# Refining a minibinder against a sigma factor

The target was a sigma-70 family RNA polymerase sigma factor from Planctomycetota, possibly a single domain of it.

Target sequence: MDEAAVVEGCRRGDRAAQRVFYEQHADRIYALTLRMTDRPEDAFDLTQDTFLRAFQQFANFDARAAAGTWLYRIAVNETLQFFRRRDRERTRLEASRPEATGRTDDGTAAPAETDVAAALADLSLEHRVILILKYQTGLDYAEIAEVLDCAPGTVASRLNRARAELRRALEAREAGEEPRRVRHPTSRG

Starting binder sequence: MSEEEIKEIVLRELQERIKREGLKLTPDEIAVQALFEFVAKYGNRVSASEIYRFVMRKLKEEE

Predicted structure:
């Protein structure tokens, strides 16, 4: 089916076109939300929410813009709102159980503990999202600014800070894999 | 195929793309890009810190 015809059908609310559009984009949206949440069940829900929102807004979509970038913006917004609601709920629960750990995001529990999933989960949500947009989705700086609704001049500095945080998280996890308190530079296995 | 061979392939392909597109990336930017590309192609069950250090080491040797 022609891409222009799919977009036009979606603008009219044509369910056949909506199904085609979903099939064309669902995997990349799921991959995005999964990388952000590291929980398949949440990623699936966020993917469905993203497409429901997109179809509600499709009549106003500017056909001259890239539908994929527009869809990423919706997915990021849905995911950020999901985390804000979850953080608010966890804070309320921890206030009733002050002994709970300071962990507010344990999105790495589902897969085998890999360095990348755990490291991303250690980052602030803002830094996690911008890295995923840059390095997984391949968006350029202008597209990232559009998705995040931020000044284009801030994208490079935000990425620099996000990469520094990722480096520190990777270094910290490597140190944690060797639970020895003695950090000798010559120590080897 | 071994993890070492995979890391070499990912970095080589990335560096070829950087050269072809005329990009100027810092070693840190290249390392993060390689990390995400490795995970995308080979899953998230590999050592990300090792990939990051591998790239940083290789790029320092070229400088």
């Amino acid at each position: 089916m022609d891409e222009a015809a799919v977009v036009e059908g979606c603008r009219r609310g044509d369910r056949a076109a909506q199904r085609v559009f979903y099939e064309q984009h669902a995997d990349r949206i799921y991959a995005l939300t999964l990388r952000m949440t590291d929980r398949p069940e949440d990623a699936f829900d966020l993917t469905q929410d993203t497409f429901l929102r997109a179809f509600q807004q499709f009549a106003n979509f500017d056909a001259r813009a890239a539908a994929g970038t527009w869809l990423y913006r919706i997915a990021v917004n849905e995911t950020l709102q999901f985390f804000r609601r979850r953080d608010r709920e966890r804070t309320r629960l921890e206030a009733s159980r002050p002994e709970a750990t300071g962990r507010t995001d344990d999105g790495t529990a589902a897969p085998a503990e890999t360095d990348v999933a755990a490291a991303l989960a250690d980052l602030s949500l803002e830094h996690r999202v911008i890295l995923i947009l840059k390095y997984q989705t391949g968006l350029d700086y202008a597209e990232i600014a559009e998705v995040l609704d931020c000044a284009p001049g801030t994208v490079a500095s935000r990425l620099n800070r996000a990469r520094a945080e990722l480096r520190r998280a990777l270094e910290a996890r490597e140190a944690g894999e060797e639970p020895r308190r003695v950090r000798h530079p010559t120590s080897r296995g | 195929m071994s993890e070492e061979e995979i890391k070499e392939i990912v970095l080589r392909e990335l560096q070829e793309r950087i050269k072809r597109e005329g990009l100027k990336l810092t070693p840190d930017e290249i390392a993060v890009q390689a990390l995400f590309e490795f995970v995308a192609k080979y899953g998230n069950r590999v050592s990300a810190s090792e990939i990051y250090r591998f790239v940083m080491r290789k790029l320092k040797e070229e400088e």

All structures were predicted, and each effect came from comparing computed interfaces, not from measurement.

## 1. p.Glu29Asp + p.Ala48Ile

Binder Glu29, in helix 2, formed a salt bridge with target Arg163. Binder Ala48, in helix 3, lay against target Asp115 and Val116, its backbone hydrogen-bonded to Asp115. Predicted binding showed a loss relative to the working design, at this point the starting sequence.

Asp29 kept the bridge and hydrogen-bonded to target Tyr135, while Ile48 reached target Leu170 but lost the backbone bond. Binder Asp28 also let go of Arg163. These polar losses may have outweighed the added packing.

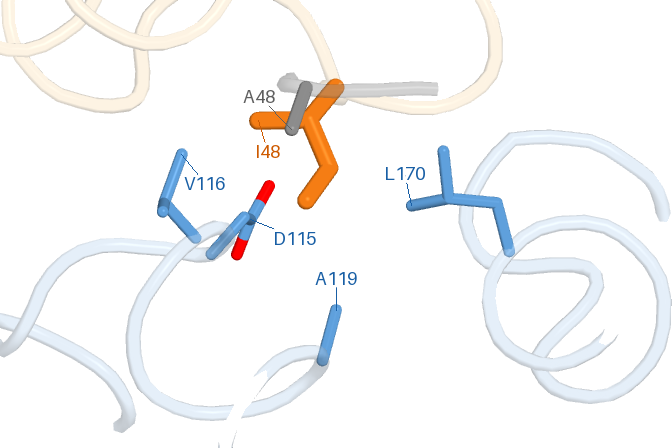
The p.Ala48Ile replacement beside target Asp115, Val116 and Leu170, with the old side chain gray, the new one orange and target residues blue. Each close-up shows one of several predicted models, with close polar atoms joined by dashes; some don't hold up in repeat predictions, and the text doesn't count them.

## 2. p.Phe36Leu + p.Ser49Lys

Binder Phe36, in helix 2, nestled among target Leu120, Leu131, Ile132, Tyr135 and Gln136, and the backbone of binder Ser49 hydrogen-bonded to target Asp115. This mutant would be expected to bind far more weakly than the working design.

No reliable complex emerged. Leucine may have underfilled the largely hydrophobic pocket, although the lysine could also have contributed.

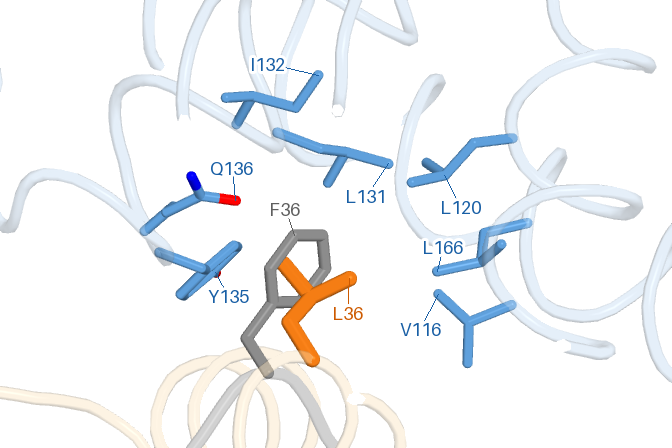
The p.Phe36Leu replacement among target Leu120, Leu131, Ile132 and Tyr135.

## 3. p.Leu35Phe + p.Tyr52Arg

Binder Leu35 grazed target Leu166 and Leu170, while binder Tyr52, in helix 3, rested on target Arg167 and Leu170. Under these replacements, predicted affinity fell steeply.

The binder's placement became uncertain. Arginine may have been repelled by Arg167, or phenylalanine may have crowded the target's leucines.

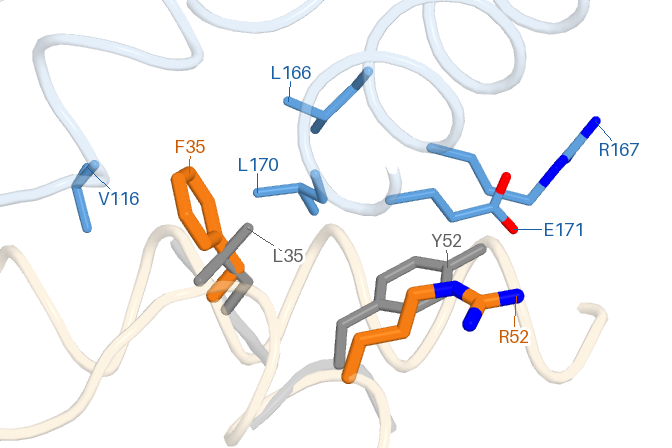
The p.Leu35Phe + p.Tyr52Arg replacements near target Leu166, Arg167 and Leu170.

## 4. p.Ile51Met

Binder Ile51, in helix 3, had no lasting contact with the target. Modelled binding was essentially preserved, and the working design stayed unchanged.

Methionine also remained clear of the target, so one hydrophobic side chain apparently served as well as the other.

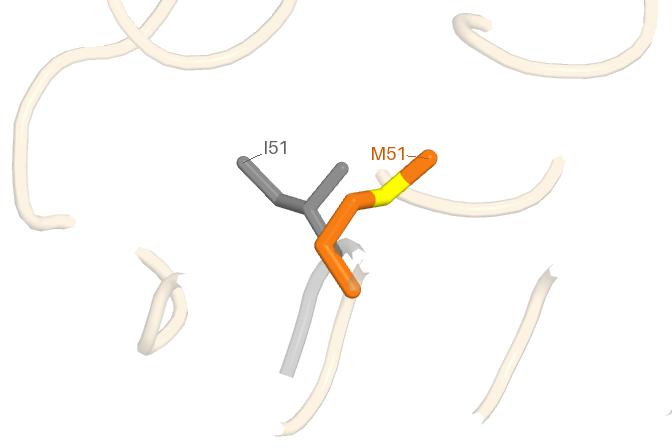
The p.Ile51Met replacement, with no target residue close enough to draw.

## 5. p.Asp28Arg

Binder Asp28, in helix 2, leaned on target Arg163 and formed a salt bridge with it. The mutant was predicted to bind far more weakly than the working design.

It could not be docked with confidence. Reversing the charge probably turned attraction to Arg163 into repulsion.

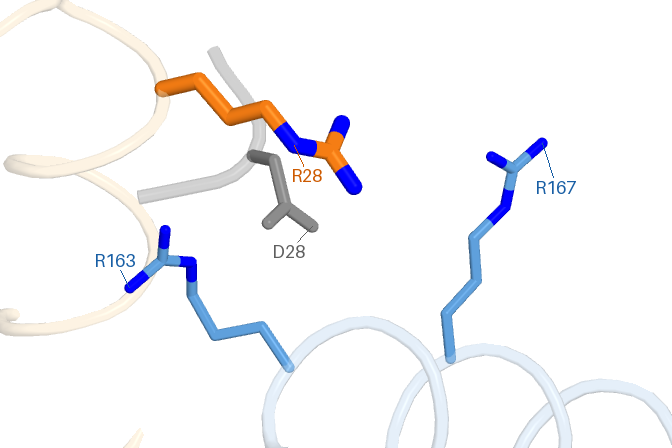
The p.Asp28Arg mutant laid onto the earlier design's pose, near target Arg163 and Arg167.

## 6. p.Arg45Ser

Binder Arg45, in the loop between helices 2 and 3, made no steady target contact. Computed binding was roughly at parity with the working design, which was retained.

Serine made none either, suggesting that the interface needed neither length nor charge here.

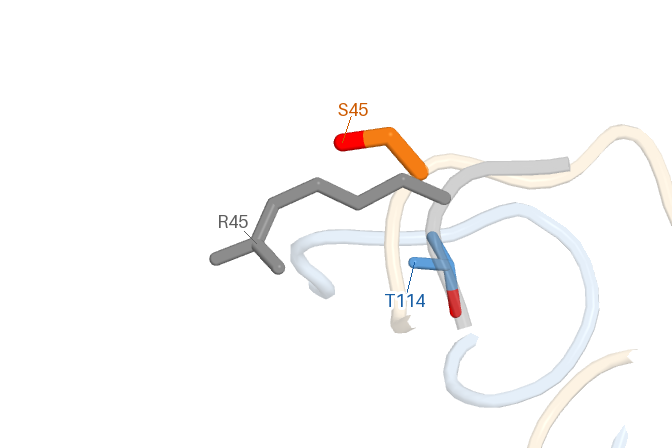
The p.Arg45Ser replacement near target Thr114.

## 7. p.Val32Ile

Binder Val32, in helix 2, packed against target Tyr135, Arg163 and Leu166. One would expect this mutant to bind more weakly than the working design.

Isoleucine kept those partners, and new contacts appeared with target residues 114 to 116. However, binder Phe36 lost target Leu131, and binder Asp28 stopped packing against Arg163. The extra carbon may have nudged the helix out of a snug fit.

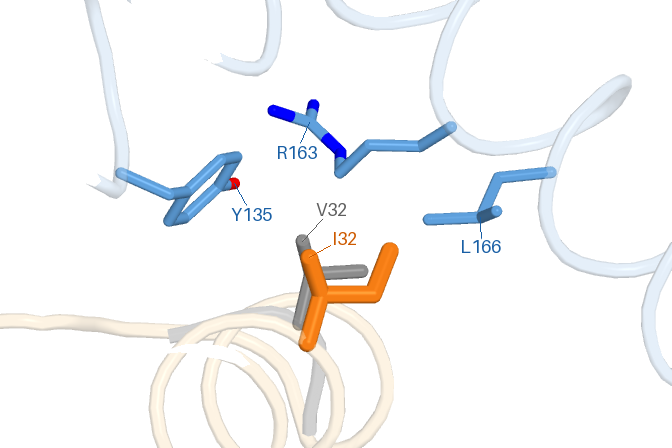
The p.Val32Ile replacement against target Tyr135, Arg163 and Leu166.

## 8. p.Thr26Asp + p.Lys41Arg

Neither binder Thr26, in the loop before helix 2, nor binder Lys41, within that helix, touched the target consistently. With these replacements, predicted affinity moved downward.

Asp26 only brushed target Arg163, and Arg41 found no partner. Binder Glu29 gained packing against target Tyr135 but lost its salt bridge to Arg163, perhaps because the added acid disturbed the existing charge pairing.

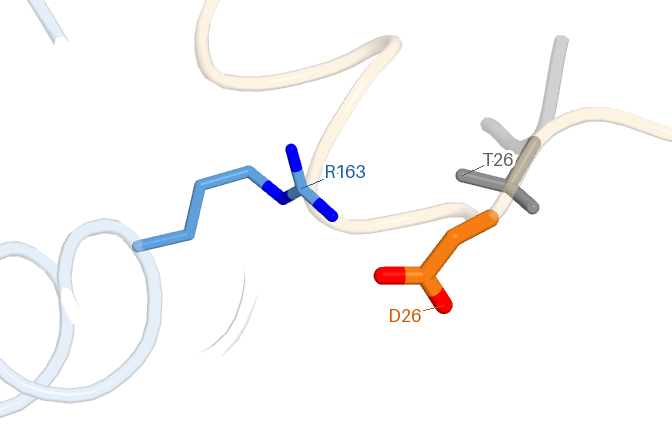
The p.Thr26Asp replacement near target Arg163.

## 9. p.Gln33Leu + p.Ala48Glu

Binder Gln33, in helix 2, lay against target Tyr135, and binder Ala48 sat against target Asp115 and Val116. Modelled binding was severely impaired.

No dependable binding arrangement was found. Glutamate beside Asp115 would bring like charges together, and leucine lacked glutamine's polar tip, so either could have been responsible.

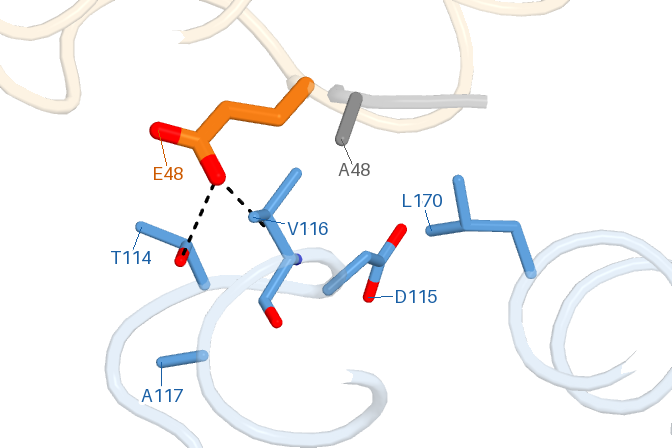
The p.Ala48Glu replacement near target Thr114, Asp115 and Val116.

## 10. p.Phe36Tyr + p.Ala48Leu

Binder Phe36 occupied the pocket around target Leu131 and Ile132, and binder Ala48 was held close to target Asp115. This mutant was computed to bind much more weakly than the working design.

Its position on the target was left unresolved. Both replacements added bulk at close contacts, and either may have prevented proper seating.

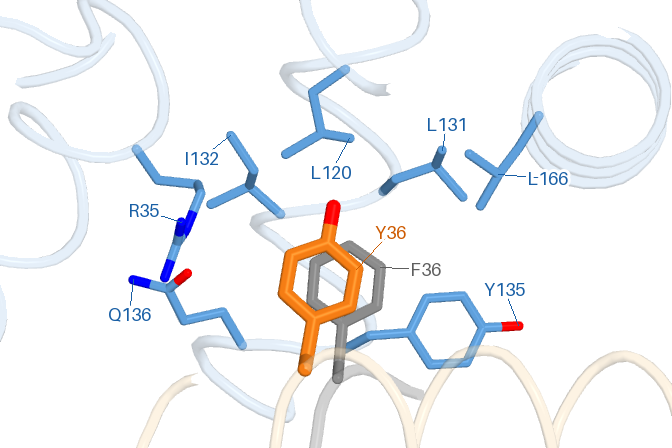
The p.Phe36Tyr replacement of this double mutant, among target Leu120, Leu131, Ile132 and Tyr135.

## 11. p.Phe36Tyr

Here binder Phe36, the ring in the target's hydrophobic pocket, was replaced alone. The predicted result was a large loss of binding relative to the working design.

Tyr36 touched target Val116 and Tyr135 but not Leu120, Leu131, Ile132 or Gln136, and binder Ala48 lost Val116. The pocket apparently could not accommodate an added hydroxyl, which may also explain the preceding mutant.

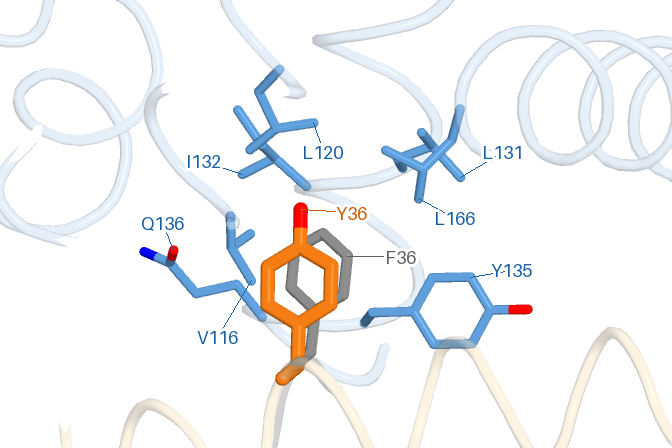
The p.Phe36Tyr replacement near target Val116, Leu131, Ile132 and Tyr135.

## 12. p.Glu37Asn

Binder Glu37, next to Phe36 in helix 2, had no persistent target contact. This mutant would be expected to bind more tightly than the working design, and it took over that role.

Asn37 had no steady partner either, so the contacts did not explain the gain. Removing a negative charge may have helped indirectly.

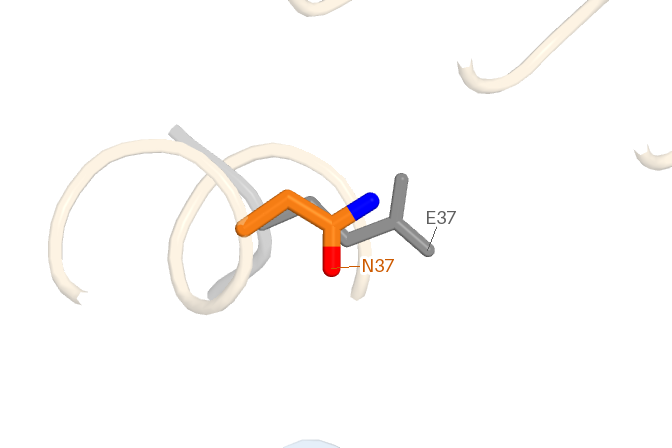
The p.Glu37Asn replacement, with no target residue within drawing range.

## 13. p.Gln33Leu + p.Phe36His

In the new working design, binder Gln33 packed against target Tyr135 and hydrogen-bonded to its backbone, while binder Phe36 still filled the pocket. Under these replacements, computed affinity dropped sharply.

The prediction settled on no clear complex. Leucine could not make that hydrogen bond, and histidine offered a smaller, polar ring to hydrophobic surroundings; both may have mattered.

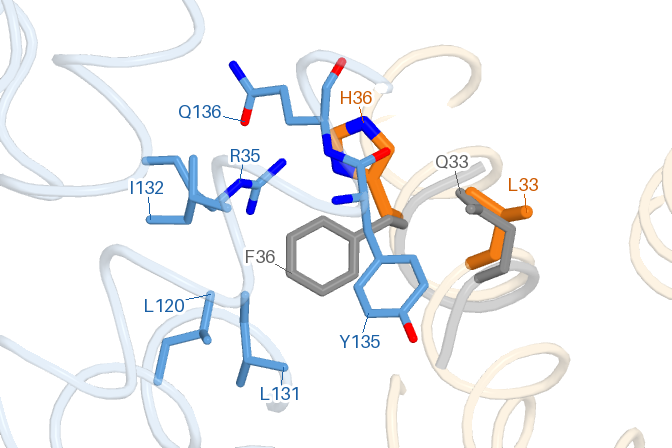
The p.Gln33Leu + p.Phe36His replacements near target Ile132, Tyr135 and Gln136.

## 14. p.Phe36Leu

Leucine was now tried alone in place of binder Phe36, which contacted target Leu120, Leu131, Ile132, Tyr135 and Gln136. Predicted binding was greatly impaired.

Again the binder had no trustworthy placement. Hydrophobicity alone seemed insufficient without the reach and flat face of the phenyl ring.

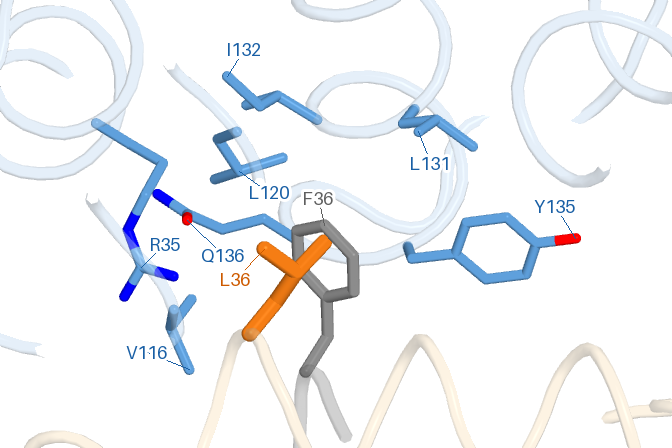
The p.Phe36Leu replacement near target Leu120, Leu131, Ile132 and Gln136.

## 15. p.Phe36Ser + p.Glu50Trp

Binder Phe36 sat in its pocket, whereas binder Glu50, in helix 3, made no regular target contact. The mutant was modelled as binding far more weakly than the working design.

No convincing bound structure resulted. Serine would leave the pocket nearly empty, the likelier cause, although the tryptophan was never tested separately.

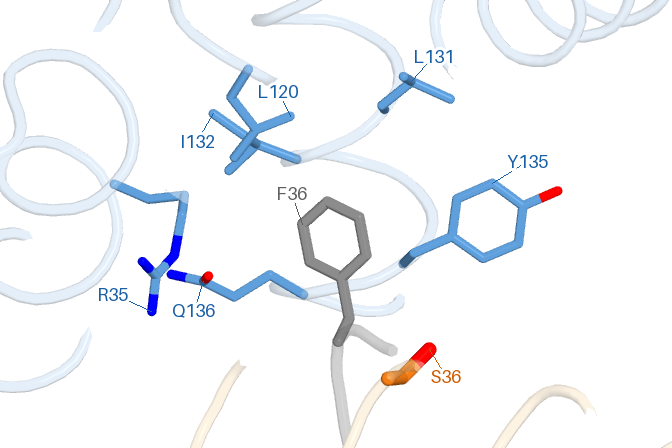
The p.Phe36Ser replacement, with the mutant laid onto the earlier design's pose, near target Leu120, Leu131 and Ile132.

## 16. p.Tyr42Phe + p.Arg53Lys

Binder Tyr42, in helix 2, had no stable target contact. Binder Arg53, in helix 3, packed against target Glu174 and formed a salt bridge with it. Predicted binding was about level with the working design, and neither replacement was kept.

Phe42 stayed off the target, and Lys53 retained the bridge without the packing. Positive charge appeared to matter more than shape at position 53.

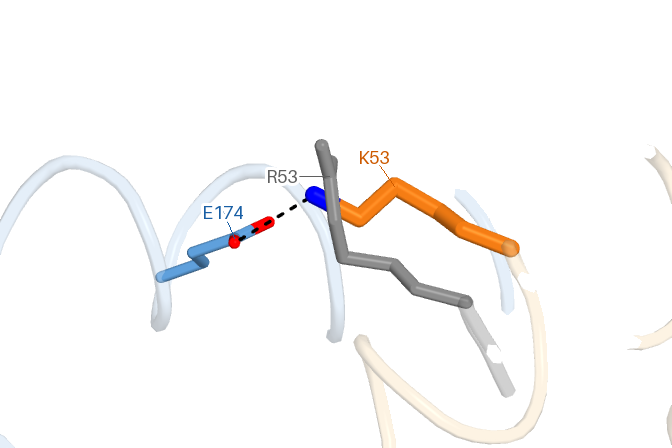
The p.Arg53Lys replacement beside target Glu174.

## 17. p.Phe38Leu + p.Val39Ala

In helix 2, binder Phe38 lacked a steady target contact, while binder Val39 rested against target Val116. One would expect this mutant to bind more tightly than the working design, and both replacements were carried forward.

Leu38 remained out of contact, Ala39 still met Val116, and binder Leu35 now packed against target Leu170. Smaller side chains may have let the helix settle closer, but neither replacement could be credited alone.

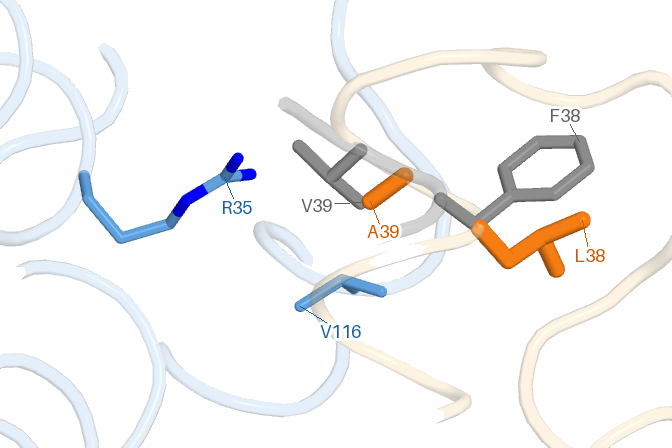
The p.Phe38Leu + p.Val39Ala replacements near target Arg35 and Val116.

## What the predictions favored

The best design carried p.Glu37Asn + p.Phe38Leu + p.Val39Ala and was predicted to bind far better than the starting sequence, with a confidently modelled interface.

Final binder sequence: MSEEEIKEIVLRELQERIKREGLKLTPDEIAVQALFNLAAKYGNRVSASEIYRFVMRKLKEEE

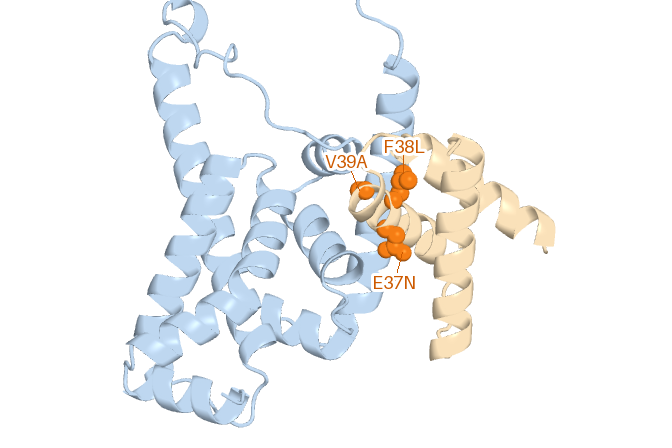
The final complex, with the target pale blue, the binder pale orange and side chains that differ from the start as orange spheres.

Above all, the predictions favored phenylalanine at binder position 36, in the pocket formed by target Leu120, Leu131, Ile132, Tyr135 and Gln136. Every mutant with a smaller or more polar residue there fared much worse. Around it, the favored binder used modest hydrophobic side chains: Val32 against target Tyr135 and Leu166, Leu35 against target Val116 and Leu170, and Ala39 and Ala48 against Val116. Binder Tyr52 covered target Arg167 and Leu170.

The polar contacts called for acids at binder positions 28 and 29 facing target Arg163, arginine or lysine at 53 facing target Glu174, and glutamine at 33 bonding to the backbone of target Tyr135. Asparagine was preferred to glutamate at binder position 37, without a direct contact to explain it.

The predictions argued against positive charge at binder position 28 and extra bulk at 32. Less certainly, because these were only tried in pairs, they also disfavored a larger residue at 35 or 48, leucine at 33, arginine at 52 and an additional acid at 26.